The target is Cyclin-D1-binding protein 1-like N-terminal domain-containing protein, from Triticinae.

Target sequence: MSKKGGKKAAAGGGEMSRFLQPHLQTITDTLQMMSEAAPGGLERTEWSEVVALGDVVSRQATVAGMVWSGDLPGVETLKENIAAYFNVLQGFLLACHGSTVGAGPTLHKYITSSAKGVVDASFSLFKLAVSAYVVRIRARYACL

Starting antibody Fv, numbered sequentially along each chain: VH: EVQLQQSGAELVKPGASVKLSCTASGFTSRYFQIHWVKQRPEQGLEWIGRIAFGDGDTKYDPKFQGKATITADTSSNSAYLQLSSLTSEDTAVYYCSRLQLFTGKQYWGQGTLVTVSA VL: DIQMTQSPSSLSASLGGKVTITCKASQDVGKYLAWYQHKPGKGPRLLIHYTSNLQPGIPSRFSGSGSGRDYSFSISNLEPEDIATYYCLQYTSDFTFGGGTKLEIK

The two are predicted to dock like this:
Amino acid sequence: MSKKGGKKAAAGGGEMSRFLQPHLQTITDTLQMMSEAAPGGLERTEWSEVVALGDVVSRQATVAGMVWSGDLPGVETLKENIAAYFNVLQGFLLACHGSTVGAGPTLHKYITSSAKGVVDASFSLFKLAVSAYVVRIRARYACL
Amino acid sequence: EVQLQQSGAELVKPGASVKLSCTASGFTSRYFQIHWVKQRPEQGLEWIGRIAFGDGDTKYDPKFQGKATITADTSSNSAYLQLSSLTSEDTAVYYCSRLQLFTGKQYWGQGTLVTVSA
Amino acid sequence: DIQMTQSPSSLSASLGGKVTITCKASQDVGKYLAWYQHKPGKGPRLLIHYTSNLQPGIPSRFSGSGSGRDYSFSISNLEPEDIATYYCLQYTSDFTFGGGTKLEIK
Repeated sequence: MSKKGGKKAAAGGGEMSRFLQPHLQTITDTLQMMSEAAPGGLERTEWSEVVALGDVVSRQATVAGMVWSGDLPGVETLKENIAAYFNVLQGFLLACHGSTVGAGPTLHKYITSSAKGVVDASFSLFKLAVSAYVVRIRARYACL
Repeated sequence: EVQLQQSGAELVKPGASVKLSCTASGFTSRYFQIHWVKQRPEQGLEWIGRIAFGDGDTKYDPKFQGKATITADTSSNSAYLQLSSLTSEDTAVYYCSRLQLFTGKQYWGQGTLVTVSA
Repeated sequence: DIQMTQSPSSLSASLGGKVTITCKASQDVGKYLAWYQHKPGKGPRLLIHYTSNLQPGIPSRFSGSGSGRDYSFSISNLEPEDIATYYCLQYTSDFTFGGGTKLEIK
């Protein structure tokens, strides 16, 4: 009985960490950029559009949860779902940033704080999903 | 959301002026902006400037200062590009666009060909 | 006034290959950098905004990266439909297109 499941699970975890890192960095950079209001003179993003994109993020999080709760997905399927979620999250954050055009300090702080809350929740979701995937891979290989 | 319809092709003489139009439909934003972009044959795209419908604020690329004048009529949801003192360098296709890059949505008019010929 | 230097001005590549196009800004553009595809007889098509964010429906073989003043755009697994002229655009407060890159497939 081989312990290959432990090594493959660790290798899969390492590969997933390297895949996630650029996405996490992009989101972190965007939050840092939001510390200043979006450049003046650009078209301000309507709040209704920010809300609509927030709903898209919420729906994409639900889809991701369903995929990760089903049959054990391959690494490439998991990467695709994570990338899709990051793209939607990034679009939402850019819309939040665009809504700060011409905003005063109080509104800017409120928008930035709310965006950080969504990011924190999203990162928590990713951590749970990755942990569950690694555990399920280890369990599968232990039975071989 | 937004459809942009541009006026028809123009054939004009050097030294004259021309005024192009771009009419927006489906306009729902009070922050709506229309950008004008020039493309000469065998050349790249050049941003000319833009107008914000809410306050009429304009911004131009310095290369088009004195050449281009951008105006808007909020009652007809139309933006205009006036080009003065036309030369052969002004022969191009002119596009209007809503360059709403924060949300990734883009709308482009069909383009208006301006030909400056004696 | 921000200048955008796009390289190369033209390139030729084989089907299934990969190409990379670069844009250099005269100053930091804070990742407010987009990539457009422009085919004759059509309006420009936005592929990427904010350096690396793909538009809905754009294949993942298109990618962008960079920061500060230096930005790159790549197309992998080239297909015949990729024949076009590609432009970068900075959009910090005014707008500047790069000079364009005409892509041909051999």

Every structure and binding outcome here came from prediction, with nothing measured in the lab.

The first variant had phenylalanine in place of heavy Tyr31 and serine in place of heavy Arg98. The tyrosine, in CDR-H1, lay against target Arg44 and Glu46, while the arginine, in CDR-H3, formed a salt bridge with target Glu43. The predicted loss was large, and no reliable pose emerged. Removing the charge pair was a plausible cause, but the swaps were not tested separately.

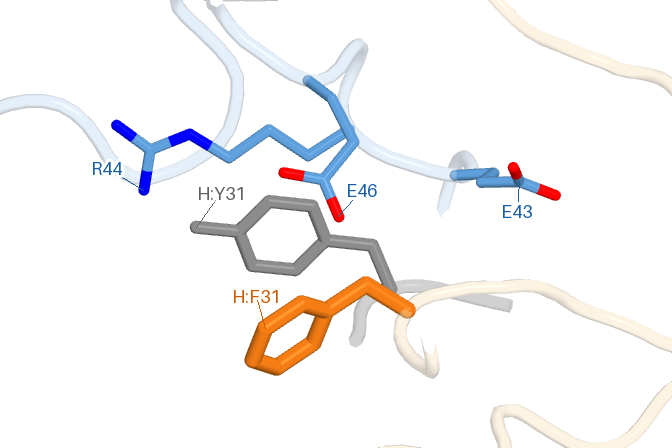
Phenylalanine in place of heavy Tyr31, laid onto the earlier pose near target Glu43, Arg44 and Glu46, with the old side chain gray, the new orange and the target blue. These views use one predicted model apiece and draw its polar contacts as dashes; the description keeps to bonds found in a majority of the models.

Again from the starting design, valine went in place of light Phe95, a CDR-L3 residue resting on target Leu42. Predicted affinity increased, and this became the working design. Valine made no consistent contact, but heavy Phe102 reached target Pro39, heavy Thr103 met target Ala95, and heavy Lys105 paired with target Glu49. The benefit may have come from CDR-H3 settling differently.

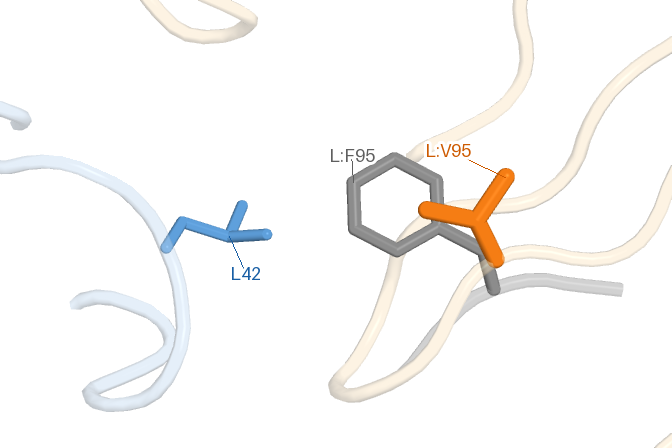
Valine in place of light Phe95, with target Leu42.

Next came phenylalanine in place of light Tyr50, which touched target Met33 and Leu94 from CDR-L2. Predicted binding hardly moved, so tyrosine stayed. The new ring kept both contacts and added target His97, while light Asn53 lost its hydrogen bonds to target Asn87. The hydroxyl seemed dispensable on this greasy patch.

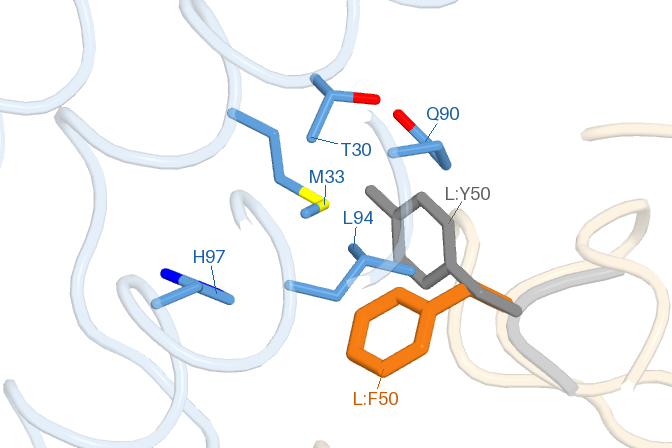
Phenylalanine in place of light Tyr50, with target Met33, Leu94 and His97.

In CDR-H3, tyrosine was tried in place of heavy Phe102, which contacted target Ala38, Pro39, Leu42, Gly98 and Val101. The modelled interface improved, and the swap was carried forward. Tyrosine lay on target Leu94, Ala95 and Gly98, and heavy Thr103 reached target Glu49. Small alanine and glycine residues can let a ring lie close to a helix, so better seating was a likely reason.

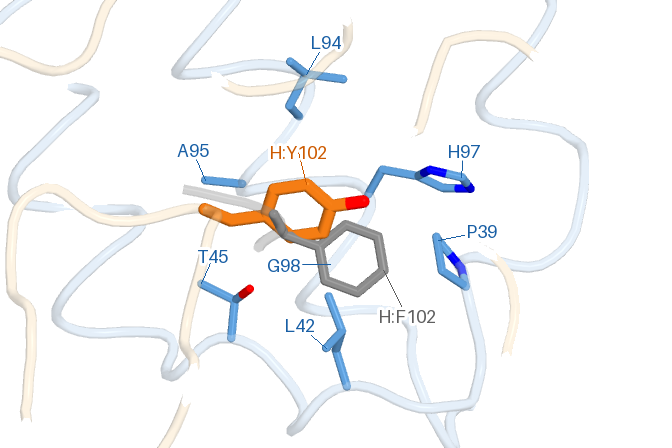
Tyrosine in place of heavy Phe102, with target Pro39, Leu42, Leu94, Ala95 and Gly98.

Another variant combined threonine in place of heavy Tyr31 with leucine in place of light Tyr91. The former now only grazed target Glu43 and Arg44; the latter, in CDR-L3, leaned on target Leu42. By the model, this variant was less likely to bind, and it was dropped. Both replacements kept those contacts, but heavy Leu101 left target Leu42, and light His49 and Asn53 left target Leu94. Looser hydrophobic packing may have been responsible, through either swap.

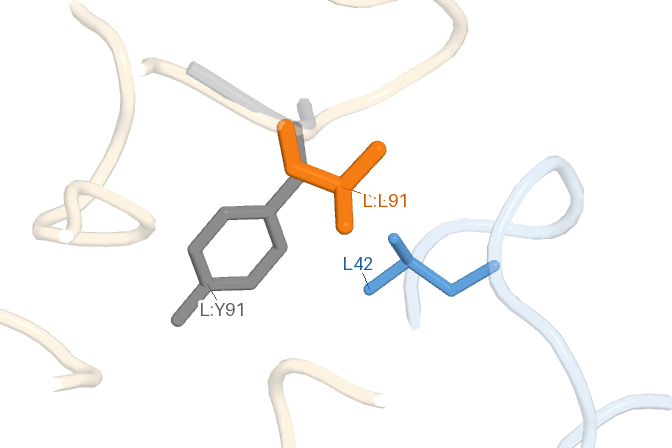
Leucine in place of light Tyr91, with target Leu42.

Glutamine in place of heavy Tyr31 was then paired with leucine in place of light Asn53. While the tyrosine's contacts were faint, the CDR-L2 asparagine hydrogen-bonded to the side chain and backbone of target Asn87 and touched target Leu94. The modelled interface deteriorated sharply. Glutamine brushed target Glu43 and Glu46, leucine found no stable partner, and the pose shifted, costing heavy Arg98 a salt bridge to target Glu46. Either swap could have unsettled the binder.

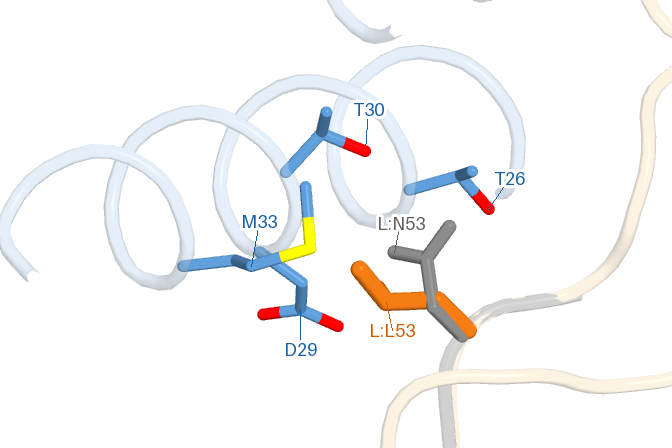
Leucine in place of light Asn53, with the old binder laid onto the new pose near target Thr26, Asp29, Thr30 and Met33.

Leucine in place of light Asn53, the partner of target Asn87, was also combined with aspartate in place of light Ser93, which skimmed target Gly41. This pair was predicted to diminish binding greatly. The pose moved again, putting leucine against target Asp29 and Met33 and aspartate faintly against target Gly40 and Gly41. Suspicion fell on the shared leucine, though an added negative charge near an acidic loop could also have hurt.

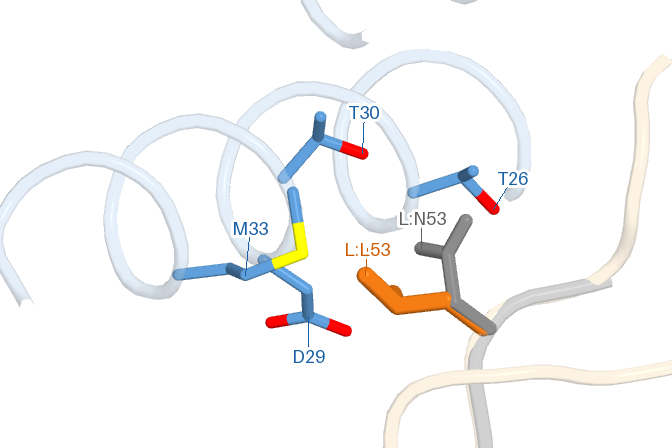
Leucine in place of light Asn53, with the old binder overlaid on the new pose beside target Asp29 and Met33.

Prolines went in place of heavy Leu99, which brushed target Leu42, and heavy Tyr102, which covered target Leu94, Ala95 and Gly98. Predicted affinity fell steeply, and the model gave no trustworthy pose. Two prolines may have distorted CDR-H3, besides removing its ring. The working design stayed as it was.

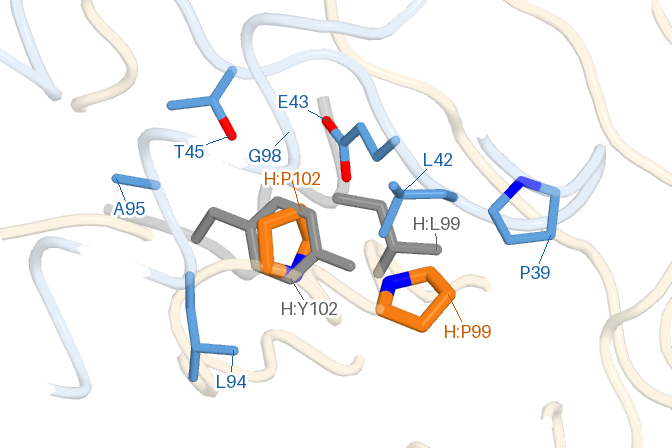
Prolines in place of heavy Leu99 and Tyr102, with target Leu42, Leu94, Ala95 and Gly98.

The following variant put arginine in place of heavy Gln100 and phenylalanine back in place of light Val95. The glutamine had only skimmed target Glu43, Arg44 and Thr45, and the valine had no regular partner. The result was a predicted gain, and both swaps entered the working design. Arginine formed salt bridges with target Glu43 and Glu49, while phenylalanine covered target Gly41 and Leu42. Charge pairing was an attractive explanation, especially as removing that phenylalanine had helped earlier, but the credit could not be divided.

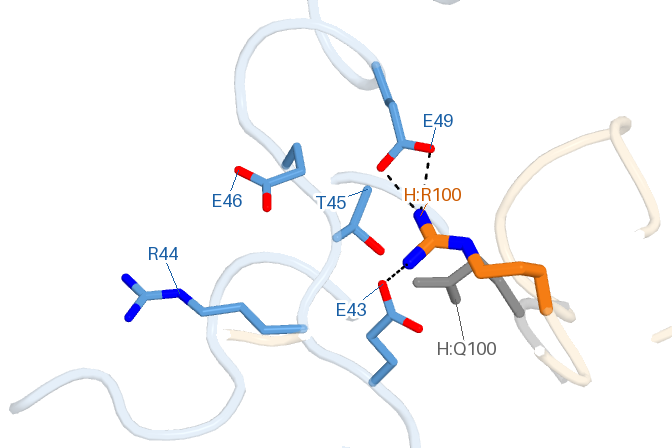
Arginine in place of heavy Gln100, with target Glu43, Arg44, Thr45 and Glu49.

Glycine was put in place of heavy Tyr102, whose ring now spanned target Leu42, Leu94, Ala95 and Gly98. The variant was far less likely to bind, by the model. Only a faint contact with target Leu94 remained, the pose shifted, and light Tyr50 also left that leucine. This single swap suggested that the ring anchored the binder against the helix.

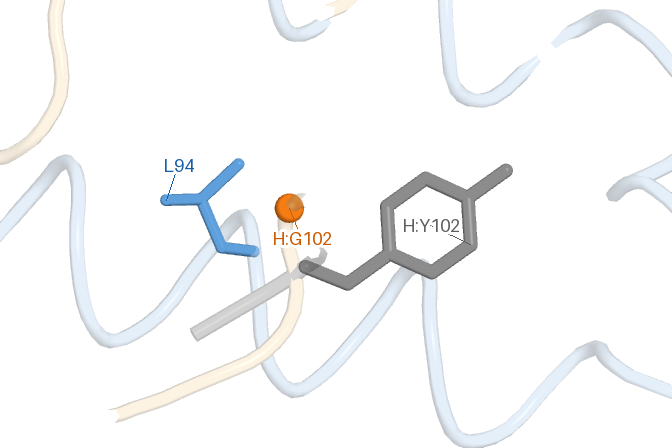
Glycine in place of heavy Tyr102, with the old binder laid onto the new pose near target Leu94.

Glutamine in place of heavy Tyr31 was then tested alone. By this stage the tyrosine hydrogen-bonded to target Arg44 and rested against it and Glu46. Predicted affinity was essentially unchanged, and tyrosine was retained. Glutamine merely grazed target Glu43, so the lost contacts apparently mattered little. That pointed toward light Leu53 as the trouble in their earlier pairing, although the background differed.

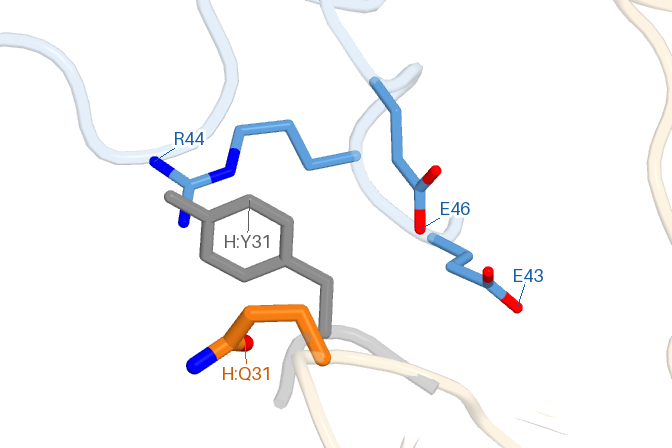
Glutamine in place of heavy Tyr31, with target Glu43, Arg44 and Glu46.

Asparagine in place of heavy Arg100 altered the residue bridging target Glu43 and Glu49. Predicted affinity decreased. Asparagine made only glancing contacts, and new hydrogen bonds from heavy Gln33 and Arg50 to the target Gly41 backbone did not compensate. Arginine's reach and charge probably both counted, and it stayed.

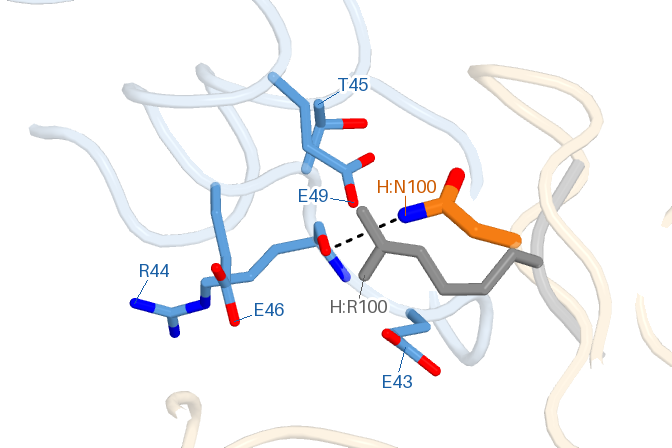
Asparagine in place of heavy Arg100, with target Glu43, Arg44, Thr45 and Glu49.

One variant carried asparagine in place of heavy Leu101, which sat on target Leu42, and tryptophan in place of light Tyr32, which met target Pro39 from CDR-L1. The model returned a predicted loss. Tryptophan spread over target Met33, Glu36, Pro39 and His97, but asparagine held no lasting contact. Losing a hydrophobic partner for target Leu42 may have outweighed the extra surface, or the bulkier ring may itself have fitted poorly.

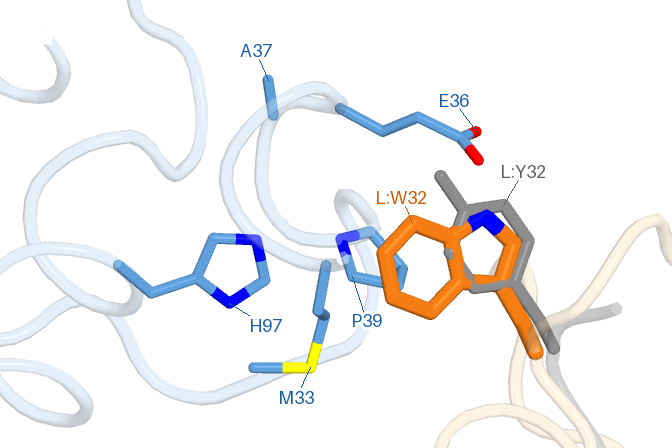
Tryptophan in place of light Tyr32, with the old binder laid onto the new pose near target Met33, Glu36, Pro39 and His97.

Phenylalanine went in place of light Asn53, then hydrogen-bonded to target Asn87 and Gln90 and touching Leu94. Predicted binding held level, and asparagine was kept. The ring settled on target Asp29, Thr30 and Met33, perhaps trading polar contacts for comparable packing. The hydrogen bonds thus looked replaceable, and their loss alone could not explain the leucine variants.

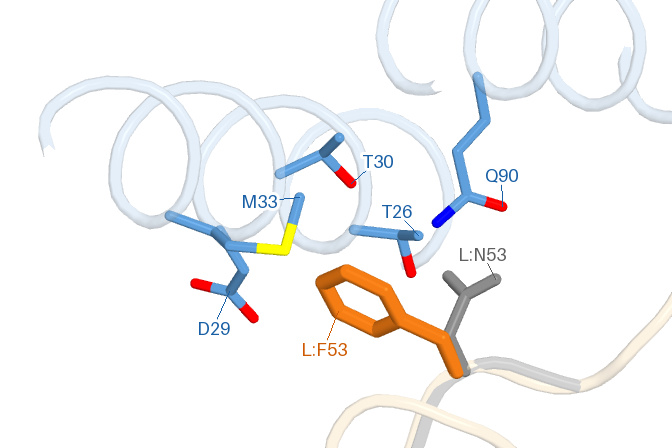
Phenylalanine in place of light Asn53, with the old binder laid onto the new pose near target Asp29, Thr30, Met33 and Gln90.

Leucine in place of heavy Arg100, the partner of target Glu43 and Glu49, came with tyrosine in place of light Phe95, which covered target Gly41 and Leu42. The modelled interface deteriorated badly. Leucine still touched target Glu43 but could form no salt bridge, and tyrosine kept only target Leu42. An oily side chain between acids was a likely liability, though the added hydroxyl may have contributed.

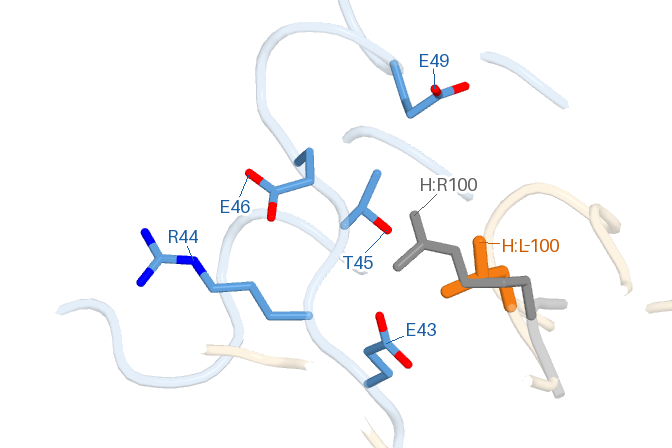
Leucine in place of heavy Arg100, with target Glu43 and Glu49.

Asparagine was tried in place of heavy Tyr102, the ring on target Leu42, Leu94, Ala95 and Gly98. The swap was predicted to diminish binding, though less severely than glycine. Asparagine touched target Gly98 and hydrogen-bonded to target Thr45 and the backbones of Glu43 and Ala95. Those bonds apparently could not replace broad packing on the two leucines.

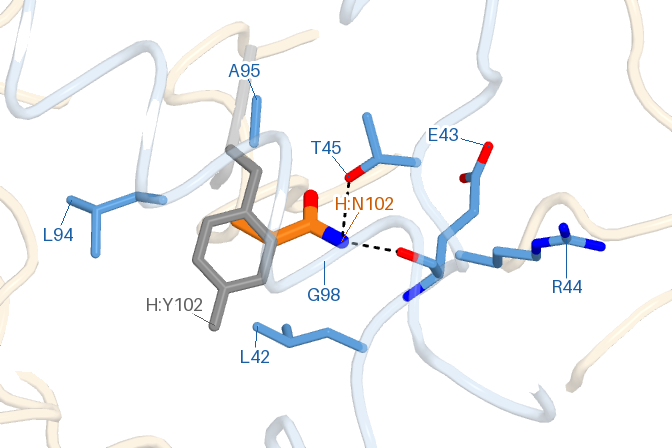
Asparagine in place of heavy Tyr102, with target Leu42, Glu43, Thr45, Leu94, Ala95 and Gly98.

The best design overall had arginine in place of heavy Gln100 and tyrosine in place of heavy Phe102, with the light chain back at its starting sequence. It showed a large predicted gain over the start and a confidently modelled interface.

Final sequence: VH: EVQLQQSGAELVKPGASVKLSCTASGFTSRYFQIHWVKQRPEQGLEWIGRIAFGDGDTKYDPKFQGKATITADTSSNSAYLQLSSLTSEDTAVYYCSRLRLYTGKQYWGQGTLVTVSA VL: DIQMTQSPSSLSASLGGKVTITCKASQDVGKYLAWYQHKPGKGPRLLIHYTSNLQPGIPSRFSGSGSGRDYSFSISNLEPEDIATYYCLQYTSDFTFGGGTKLEIK

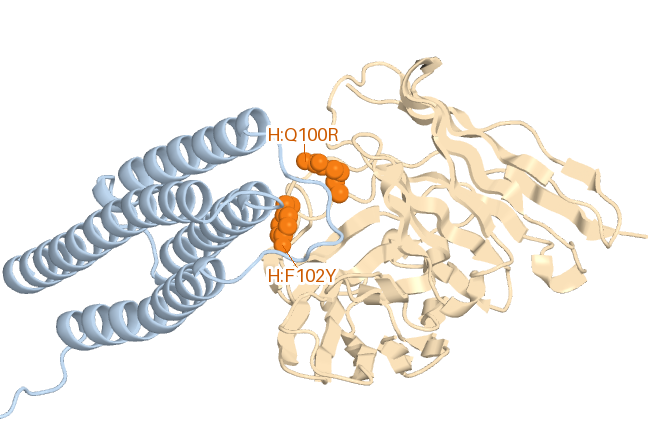
The whole final complex, with the target pale blue, the binder pale orange and side chains differing from the start as orange spheres.

For this target, the predictions favored a CDR-H3 combining charge with aromatic packing. Single swaps supported arginine at heavy 100, between target Glu43 and Glu49, and tyrosine at heavy 102, across target Leu42, Leu94, Ala95 and Gly98. Paired swaps suggested, less firmly, keeping heavy Arg98 beside target Glu43, and heavy Leu101 and light Tyr91 around target Leu42. Heavy 31 tolerated glutamine, light 50 and 53 each tolerated phenylalanine, and the preference at light 95 remained unsettled. The predictions argued against neutral residues at heavy 100 and small ones at heavy 102, and more tentatively against prolines in CDR-H3 and leucine at light 53.